Student: What surface does the binder cover on this target, an archaeal DUF5655 domain-containing protein? Here are the starting sequences.

Target: MSKSLNDIYDKLINALYLKYKHIIKRVTSQYRGNRIIKVRIIFLDNSFLDIFWSSSGKYSLHWERRHIDNTLYRYDNAPHWKDIPTFPKHFHNGSEDNVTISNLPDNPFEAIMQFLDFIAHMLMKK

Starting nanobody: QVQLVESGGGLVQAGGSLRLSCAVSGRTSRIFTTGWFRQAPGKEREFVAGIYRVGGRTYVADSAKGRFTISRDNAKNSVYLQMDSLKPEDTALYYCAADRAVILNNIYDADDFDYWGQGTQVTVSS

Co-folded model of the target and the binder:
Amino acid sequence: MSKSLNDIYDKLINALYLKYKHIIKRVTSQYRGNRIIKVRIIFLDNSFLDIFWSSSGKYSLHWERRHIDNTLYRYDNAPHWKDIPTFPKHFHNGSEDNVTISNLPDNPFEAIMQFLDFIAHMLMKK
Amino acid sequence: QVQLVESGGGLVQAGGSLRLSCAVSGRTSRIFTTGWFRQAPGKEREFVAGIYRVGGRTYVADSAKGRFTISRDNAKNSVYLQMDSLKPEDTALYYCAADRAVILNNIYDADDFDYWGQGTQVTVSS
């Protein structure tokens, strides 16, 4: 089972190329030591997806669009929203204040691919 | 810390061939894109060709397509640019560059590349 972004990075890059290259400009990463702590996927419209996923399972998948249309979309499991039925997992749907349930898979690769499907669908509507 | 050393430049007549080499050393595990840029006097650096570490995918700029081939020897950590059918317009200082990013949209901006070699001169006489 994959525990870190390092373990899935090559698989992720191949999947991005095969399925999403038509909407993606480039992919960057940040390291702490030998460990990838952040992956940034930059889309052709200059929005971006920031991916954090710790070895303990803490994550944030944040699609940034505020510089384009003043929206953001983020899946995370920070324990701030106790009334959400999927606590600590939740979804910021269009704004910080619009918080809903999260059905994101716990597997990092599956979670990222699911959110990319959502992003790709949203970008196709434009 | 990554070091890039180019070799193989020189003077050649139009229609001729040269093979440039780029030896990549240091902490190469974080390098995902290696490529060649060139700069003619009074002009900005322009992308020539790039190669990805994973899968060996390549991209060659339109000005060199069909004439130049980029390849990689992973065991030697070296990248090669085979230049055939050379034209006087190909005269430039050729730089090897490396980046921790993966570029999916075929737009290679020199300002995004982290590491650069010293350059090797290619002069094509008419």
């Amino acid at each position: 089972m994959s525990k870190s972004l390092n373990d899935i990075y090559d698989k992720l890059i191949n999947a991005l190329y095969l399925k999403y290259k038509h909407i993606i400009k480039r992919v960057t990463s940040q390291y702490r030591g030998n460990r990838i702590i952040k992956v940034r996927i930059i889309f052709l419209d200059n929005s971006f997806l920031d991916i954090f996923w710790s070895s303990s399972g803490k994550y944030s998948l944040h699609w940034e669009r505020r510089h384009i249309d003043n929206t953001l979309y983020r899946y995370d499991n920070a324990p701030h929203w106790k009334d959400i039925p999927t606590f600590p997992k939740h979804f910021h749907n269009g704004s910080e204040d619009n918080v809903t349930i999260s059905n994101l898979p716990d597997n990092p690769f599956e979670a990222i691919m699911q959110f990319l499907d959502f992003i790709a669908h949203m970008l196709m509507k434009k | 810390q990554v070091q890039l050393v180019e070799s193989g430049g020189g003077l050649v007549q139009a229609g001729g061939s040269l093979r440039l080499s780029c030896a990549v050393s240091g902490r190469t595990s974080r390098i995902f894109t290696t490529g060649w840029f060139r700069q003619a006097p009074g002009k900005e650096r322009e992308f020539v060709a790039g190669i990805y570490r994973v899968g060996g995918r390549t991209y060659v700029a339109d000005s060199a397509k069909g004439r130049f081939t980029i390849s990689r020897d992973n065991a030697k950590n070296s990248v090669y640019l085979q230049m055939d059918s050379l034209k006087p317009e190909d005269t430039a200082l050729y730089y090897c560059a490396a980046d921790r990013a993966v570029i999916l949209n075929n737009i290679y901006d020199a300002d995004d590349f982290d590491y650069w070699g010293q350059g090797t001169q290619v002069t094509v006489s008419s």

Tutor: It covers a helix face carrying Y9, D10, I13, N14 and Y17, the strand residues I24 to T28 and Y31, and nearby loops. Numbering runs sequentially along each chain, with no antibody scheme. All structures and binding outcomes here are computed, not measured. Each trial modifies the working design, meaning the best so far, and is compared with it.

Student: Does R30N/N105W help or harm binding?

Tutor: It is predicted to harm it, so we keep the starting design. There, R30 in CDR1 rests on target Y31 and hydrogen-bonds to the G33 backbone, while N105 in CDR3 lies against target K25 and L44. The variant cannot be placed reliably. Lost reach at 30 or added bulk at 105 could be responsible.

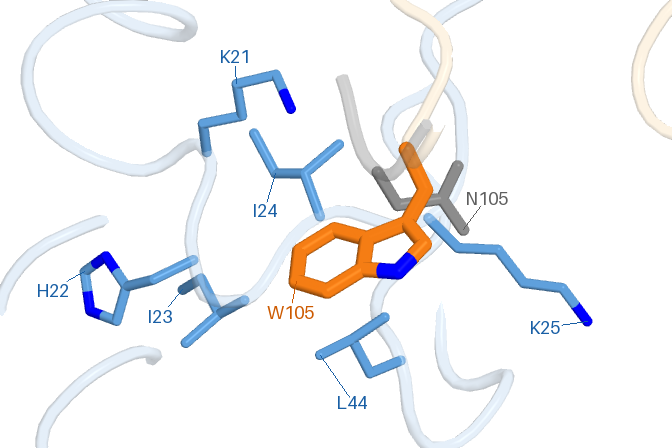
N105W beside target K21, I24, K25 and L44, with the old side chain gray, the new one orange and target residues blue. Only one of the repeated predictions is pictured each time, with dashes for its possible hydrogen bonds; the text follows the consensus of the predictions, so the two can differ.

Student: Up, down or flat: what does A101L do?

Tutor: Predicted binding goes down. A101 in CDR3 only grazes target R26, V27 and T28, and with leucine the binding position becomes uncertain. There may be little room so close to the strand.

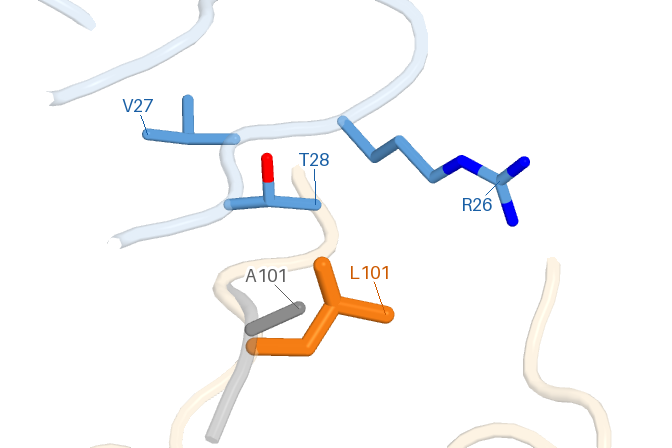
A101L with target R26, V27 and T28.

Student: How does L104V fare?

Tutor: It fares better in the prediction and becomes the working design. In CDR3, leucine touches target L16, Y17 and I24, whereas valine sits against K21 and I24. Both keep a backbone hydrogen bond with target K25. Valine is compact and favors an extended backbone, which may suit pairing with a strand.

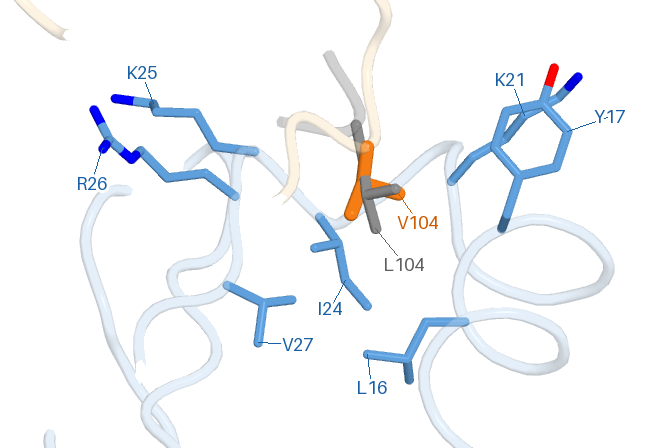
L104V among target L16, Y17, K21, I24 and K25.

Student: Is A101Q/V104K an improvement?

Tutor: No, it is predicted to be a big step backward. The small A101 and the greasy V104 give way to long polar side chains, and no dependable binding arrangement emerges. Lysine would bring positive charge near target K21 and I24, but enlarging 101 is also suspect.

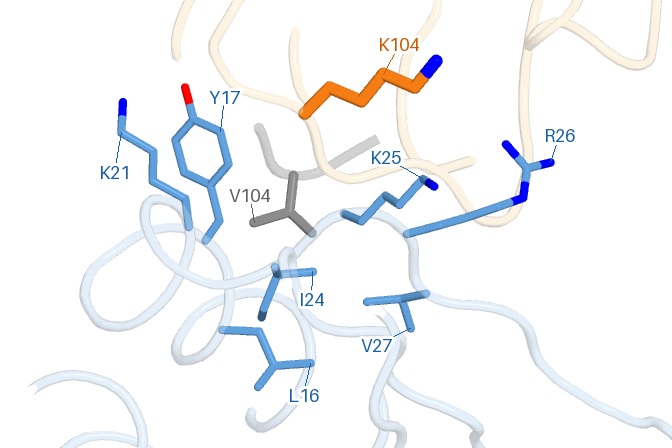
V104K near target K21, I24 and K25.

Student: With N105E, is binding tightened or loosened?

Tutor: Greatly loosened, by the look of the prediction. Binder N105 lies against target K25 and pairs with its backbone, while the glutamate variant has no trustworthy placement. An acid might seem attractive beside lysines, but it lacks asparagine's side-chain hydrogen-bond donor and is costly to shield from water.

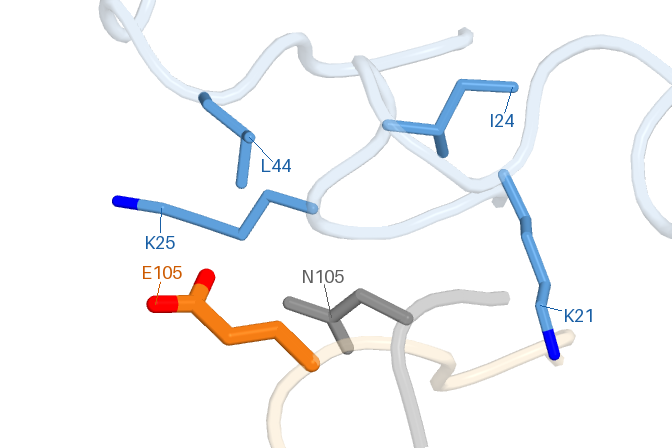
N105E with target K21, I24, K25 and L44.

Student: Does F32Q/G55L/R57A help or harm?

Tutor: It is predicted to help, and all three changes carry forward. In CDR1, Q32 rests on target Y9 as phenylalanine did. In CDR2, G55 has no lasting contact, but leucine covers target N14 and Y17. A57 gives up arginine's hydrogen bond to N14 yet still touches Y17, now joined by binder Y52 and Y59. Binder N105 also gains a hydrogen bond to the target K21 backbone, though some packing on K25 and R26 goes. Fuller hydrophobic coverage of the helix is a plausible reason, but no single change can claim the gain.

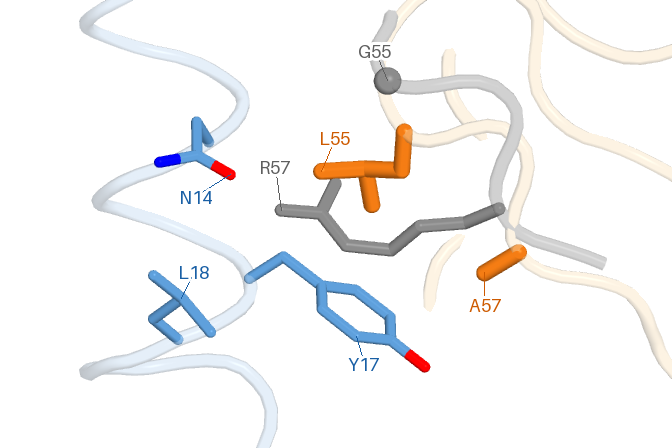
R57A and G55L beside target N14, Y17 and L18.

Student: Up, down or flat for S29F?

Tutor: Up, as computed, so F29 joins the working design. Serine at this CDR1 position makes no consistent contact, whereas phenylalanine lies against target Y31 and N34. Its broad ring probably covers surface that serine cannot reach. Binder Q32 also gains a hydrogen bond to target Y9, while binder Y52 and Y59 stop packing against Y17.

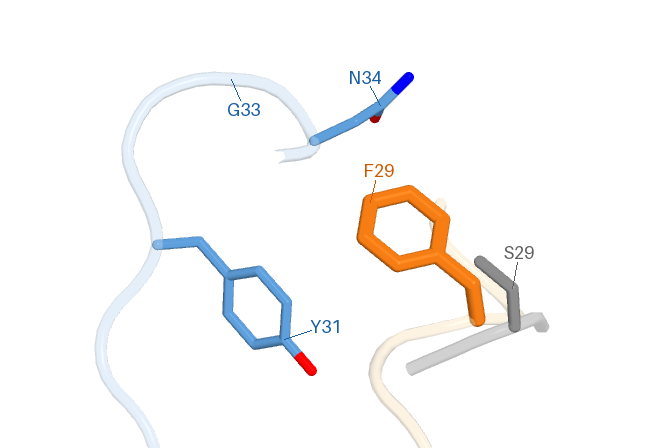
S29F with target Y31, G33 and N34.

Student: How does the binder's R27N fare?

Tutor: Much worse, by prediction. This CDR1 arginine only brushes target G33, and asparagine has no regular partner. Elsewhere, binder Q32 and Y59 lose hydrogen bonds to target Y9 and Y17, and L55 leaves I13, although other packing appears. So faint a direct contact hardly explains the drop; arginine may help shape the loop.

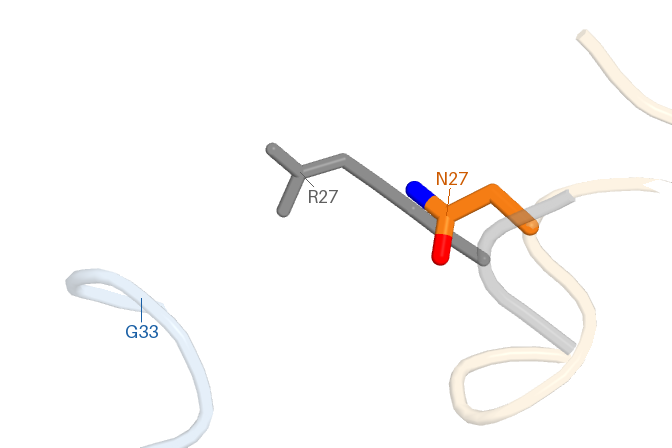
R27N near target G33.

Student: Would R30N/Q32S/L55G be an improvement?

Tutor: No, the expected result is a large step backward. All three side chains shrink. N30 still touches target Y31 but loses the hydrogen bond to G33. S32 scarcely reaches target Y9, and G55 gives up leucine's coverage of I13, N14 and Y17, merely skimming N14. Binder N105 also loses its bonds to the target K21 and I24 backbone. The interface thins in several places, so the blame cannot be divided.

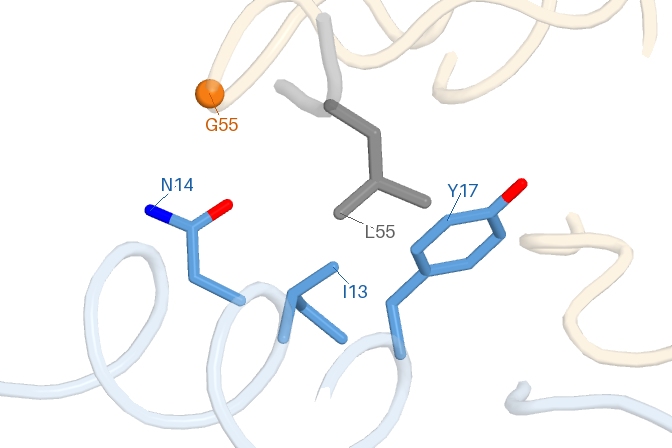
L55G with target I13, N14 and Y17.

Student: Does F29M/D99Q/N105I tighten or loosen binding?

Tutor: It loosens predicted binding sharply, leaving no credible placement. The changes remove the binder's ring beside target Y31, the charge that lets D99 in CDR3 form a salt bridge with target R26, and the amide with which N105 can bond to the target backbone. Any of these could matter.

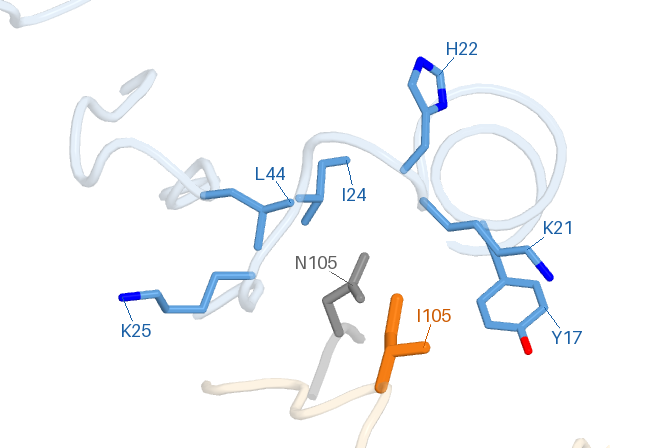
N105I, with the variant laid onto the earlier design's pose, near target K21, I24, K25 and L44.

Student: Does F29H alone help or harm?

Tutor: The prediction is that it harms. Where phenylalanine covers target Y31 and N34, histidine only glances off N34, and binder Q32 loses its hydrogen bond to Y9. A smaller, more polar ring seems a poor substitute on this patch.

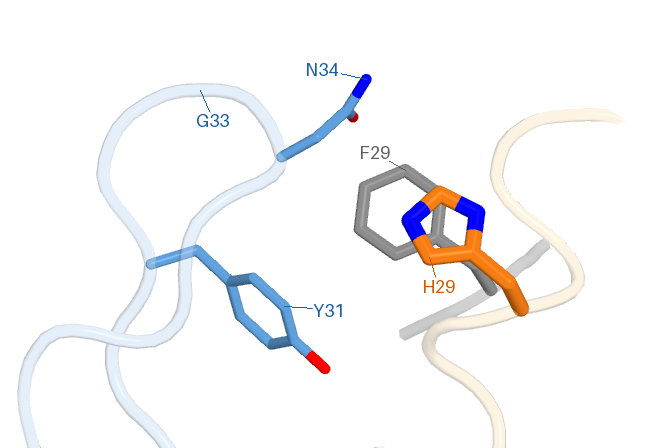
F29H with target Y31, G33 and N34.

Student: And V104T: up, down or flat?

Tutor: Far down, in the prediction. Threonine loses valine's packing on target K21 and I24 and its backbone bond with K25, keeping only a faint touch on K25 and R26. Neighboring binder N105 loses its bonds to the K21 and I24 backbone too. Threonine is nearly valine's shape, with a hydroxyl replacing a methyl, so this spot appears to need nonpolar character as well as compactness.

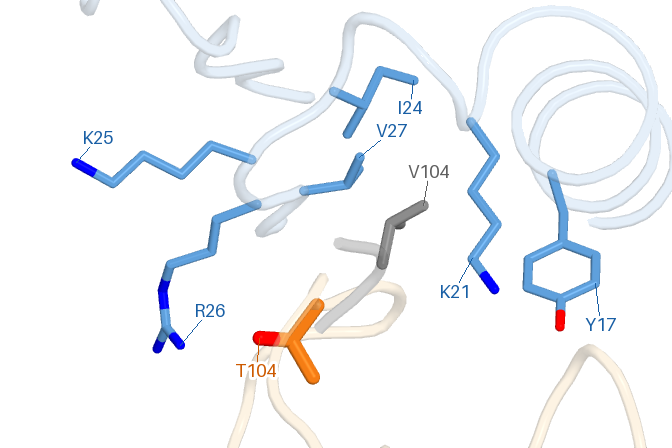
V104T among target Y17, K21, I24, K25 and R26.

Student: How does R100L compare with the working design?

Tutor: It is predicted to fare far worse. Neither side chain at this CDR3 position keeps in contact with the target, so direct interactions offer no explanation. Binder Q32, L55 and A57 all lose contacts with the target helix, which hints that R100 supports the arrangement of the loops.

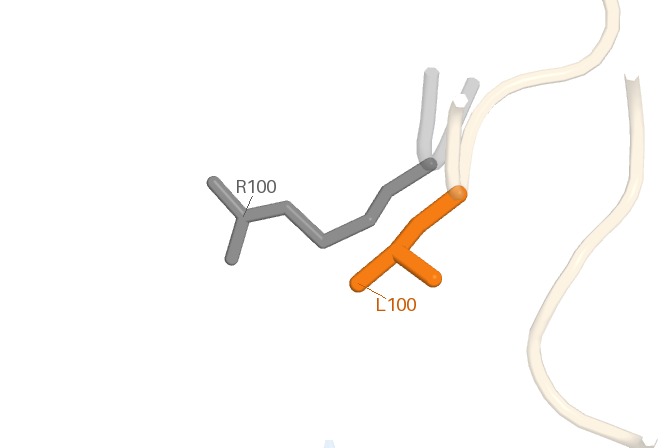
R100L, with no target residue close enough to be drawn.

Student: Is V54R/Y108G an improvement?

Tutor: Yes, a predicted improvement, and both changes enter the working design. In CDR2, valine lies against target D10 and I13, whereas arginine forms a salt bridge with D10 and leans on Y9. Binder Q32 loses its hold on Y9, and Y52 returns to target Y17. Position 108 in CDR3 has no sustained contact before or after. The salt bridge is a tempting explanation, but this trial cannot separate the changes.

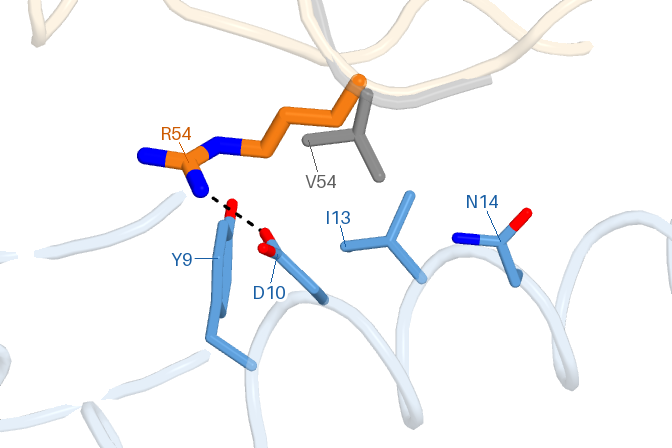
V54R with target Y9, D10, I13 and N14.

Student: Does the reversal R54V tighten or loosen binding?

Tutor: Seemingly neither: predicted binding is about equal, and the working design keeps R54. Valine trades the salt bridge for packing on target D10 and I13, and binder Q32 regains Y9. Since G108 is still present, the previous gain probably comes from Y108G, perhaps through the shape or flexibility of CDR3.

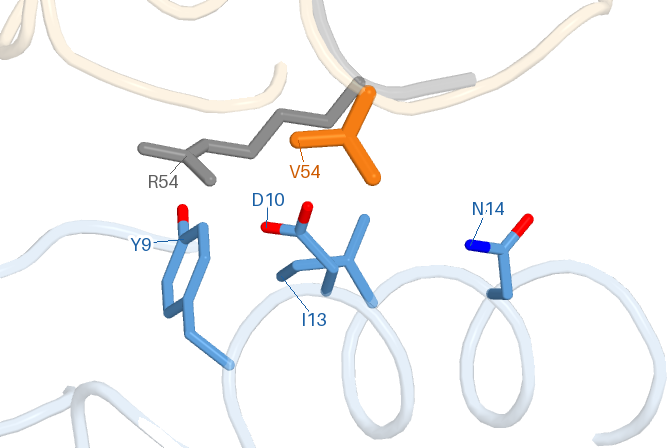
R54V with target Y9, D10, I13 and N14.

Student: Does R54V/D112E help or harm?

Tutor: Neither, really, as modelled, so the working design stands. V54 again settles on target D10 and I13. In CDR3, E112 keeps the salt bridge that aspartate makes with target R26. The long, flexible arginine can apparently accommodate either acid.

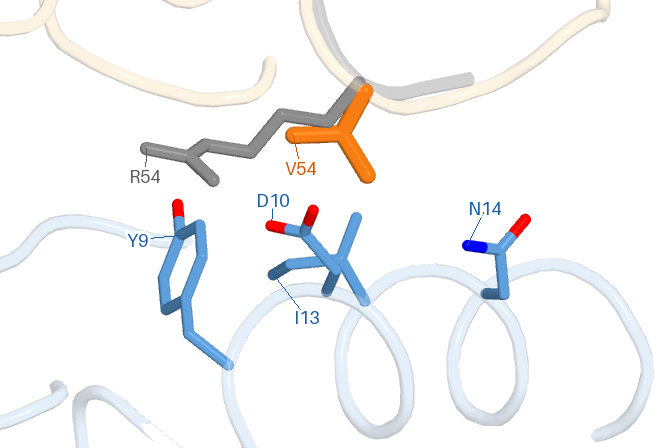
R54V, from the R54V/D112E variant, beside target Y9, D10, I13 and N14.

Student: Up, down or flat for R54V/V102H/N105E?

Tutor: Predicted binding goes steeply down. V54 behaves as before, and H102 in CDR3 keeps valine's contact with target I13 and backbone bond with V27. E105 still pairs with target K25 and touches L44, but loses the hydrogen bonds to the K21 and I24 backbone. That fits chemistry, since a carboxylate cannot donate to backbone carbonyls. N105E is the leading suspect, having also lowered predicted binding alone, though histidine may contribute.

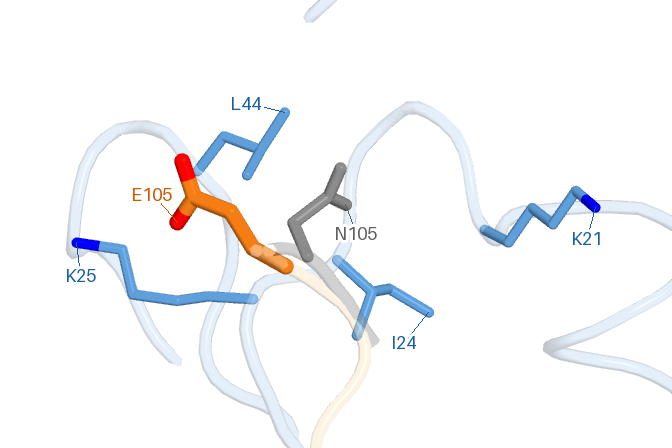
N105E with target K21, I24, K25 and L44.

Student: Which design is best overall?

Tutor: The one carrying S29F/F32Q/V54R/G55L/R57A/L104V/Y108G, which is predicted to bind far better than the start, with a confidently modelled interface.

Its sequence: QVQLVESGGGLVQAGGSLRLSCAVSGRTFRIQTTGWFRQAPGKEREFVAGIYRRLGATYVADSAKGRFTISRDNAKNSVYLQMDSLKPEDTALYYCAADRAVIVNNIGDADDFDYWGQGTQVTVSS

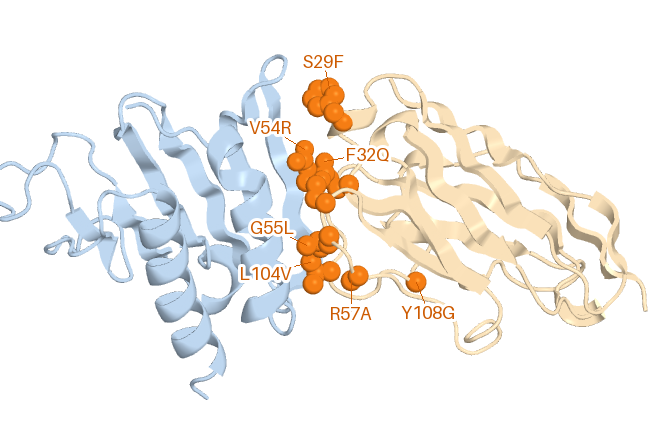
The whole final complex, with the target pale blue, the binder pale orange and side chains that differ from the start as orange spheres.

Student: So what does this target want from a binder?

Tutor: The predictions favor a CDR3 that runs along the target strand, with binder V102 and V104 pairing through their backbones with target V27 and K25. They favor a small residue at binder 101, a compact nonpolar one at 104, and asparagine at 105 to bond with the target K21 and I24 backbone. Target R26 is met by acids at binder 99 and 112, and either acid serves at 112.

On the helix, the favored design covers target I13, N14 and Y17 with binder L55, supported at Y17 by Y52, A57 and Y59. Binder 54 accepts arginine or valine. At target Y31, the predictions favor phenylalanine at binder 29, alongside R30 reaching the G33 backbone. Glycine seems preferable to tyrosine at binder 108.

They argue against bulk at binder 101, polar side chains at 104, glutamate at 105 and histidine at 29. They also caution against replacing binder R27 or R100, which appear to matter despite having little or no contact with the target.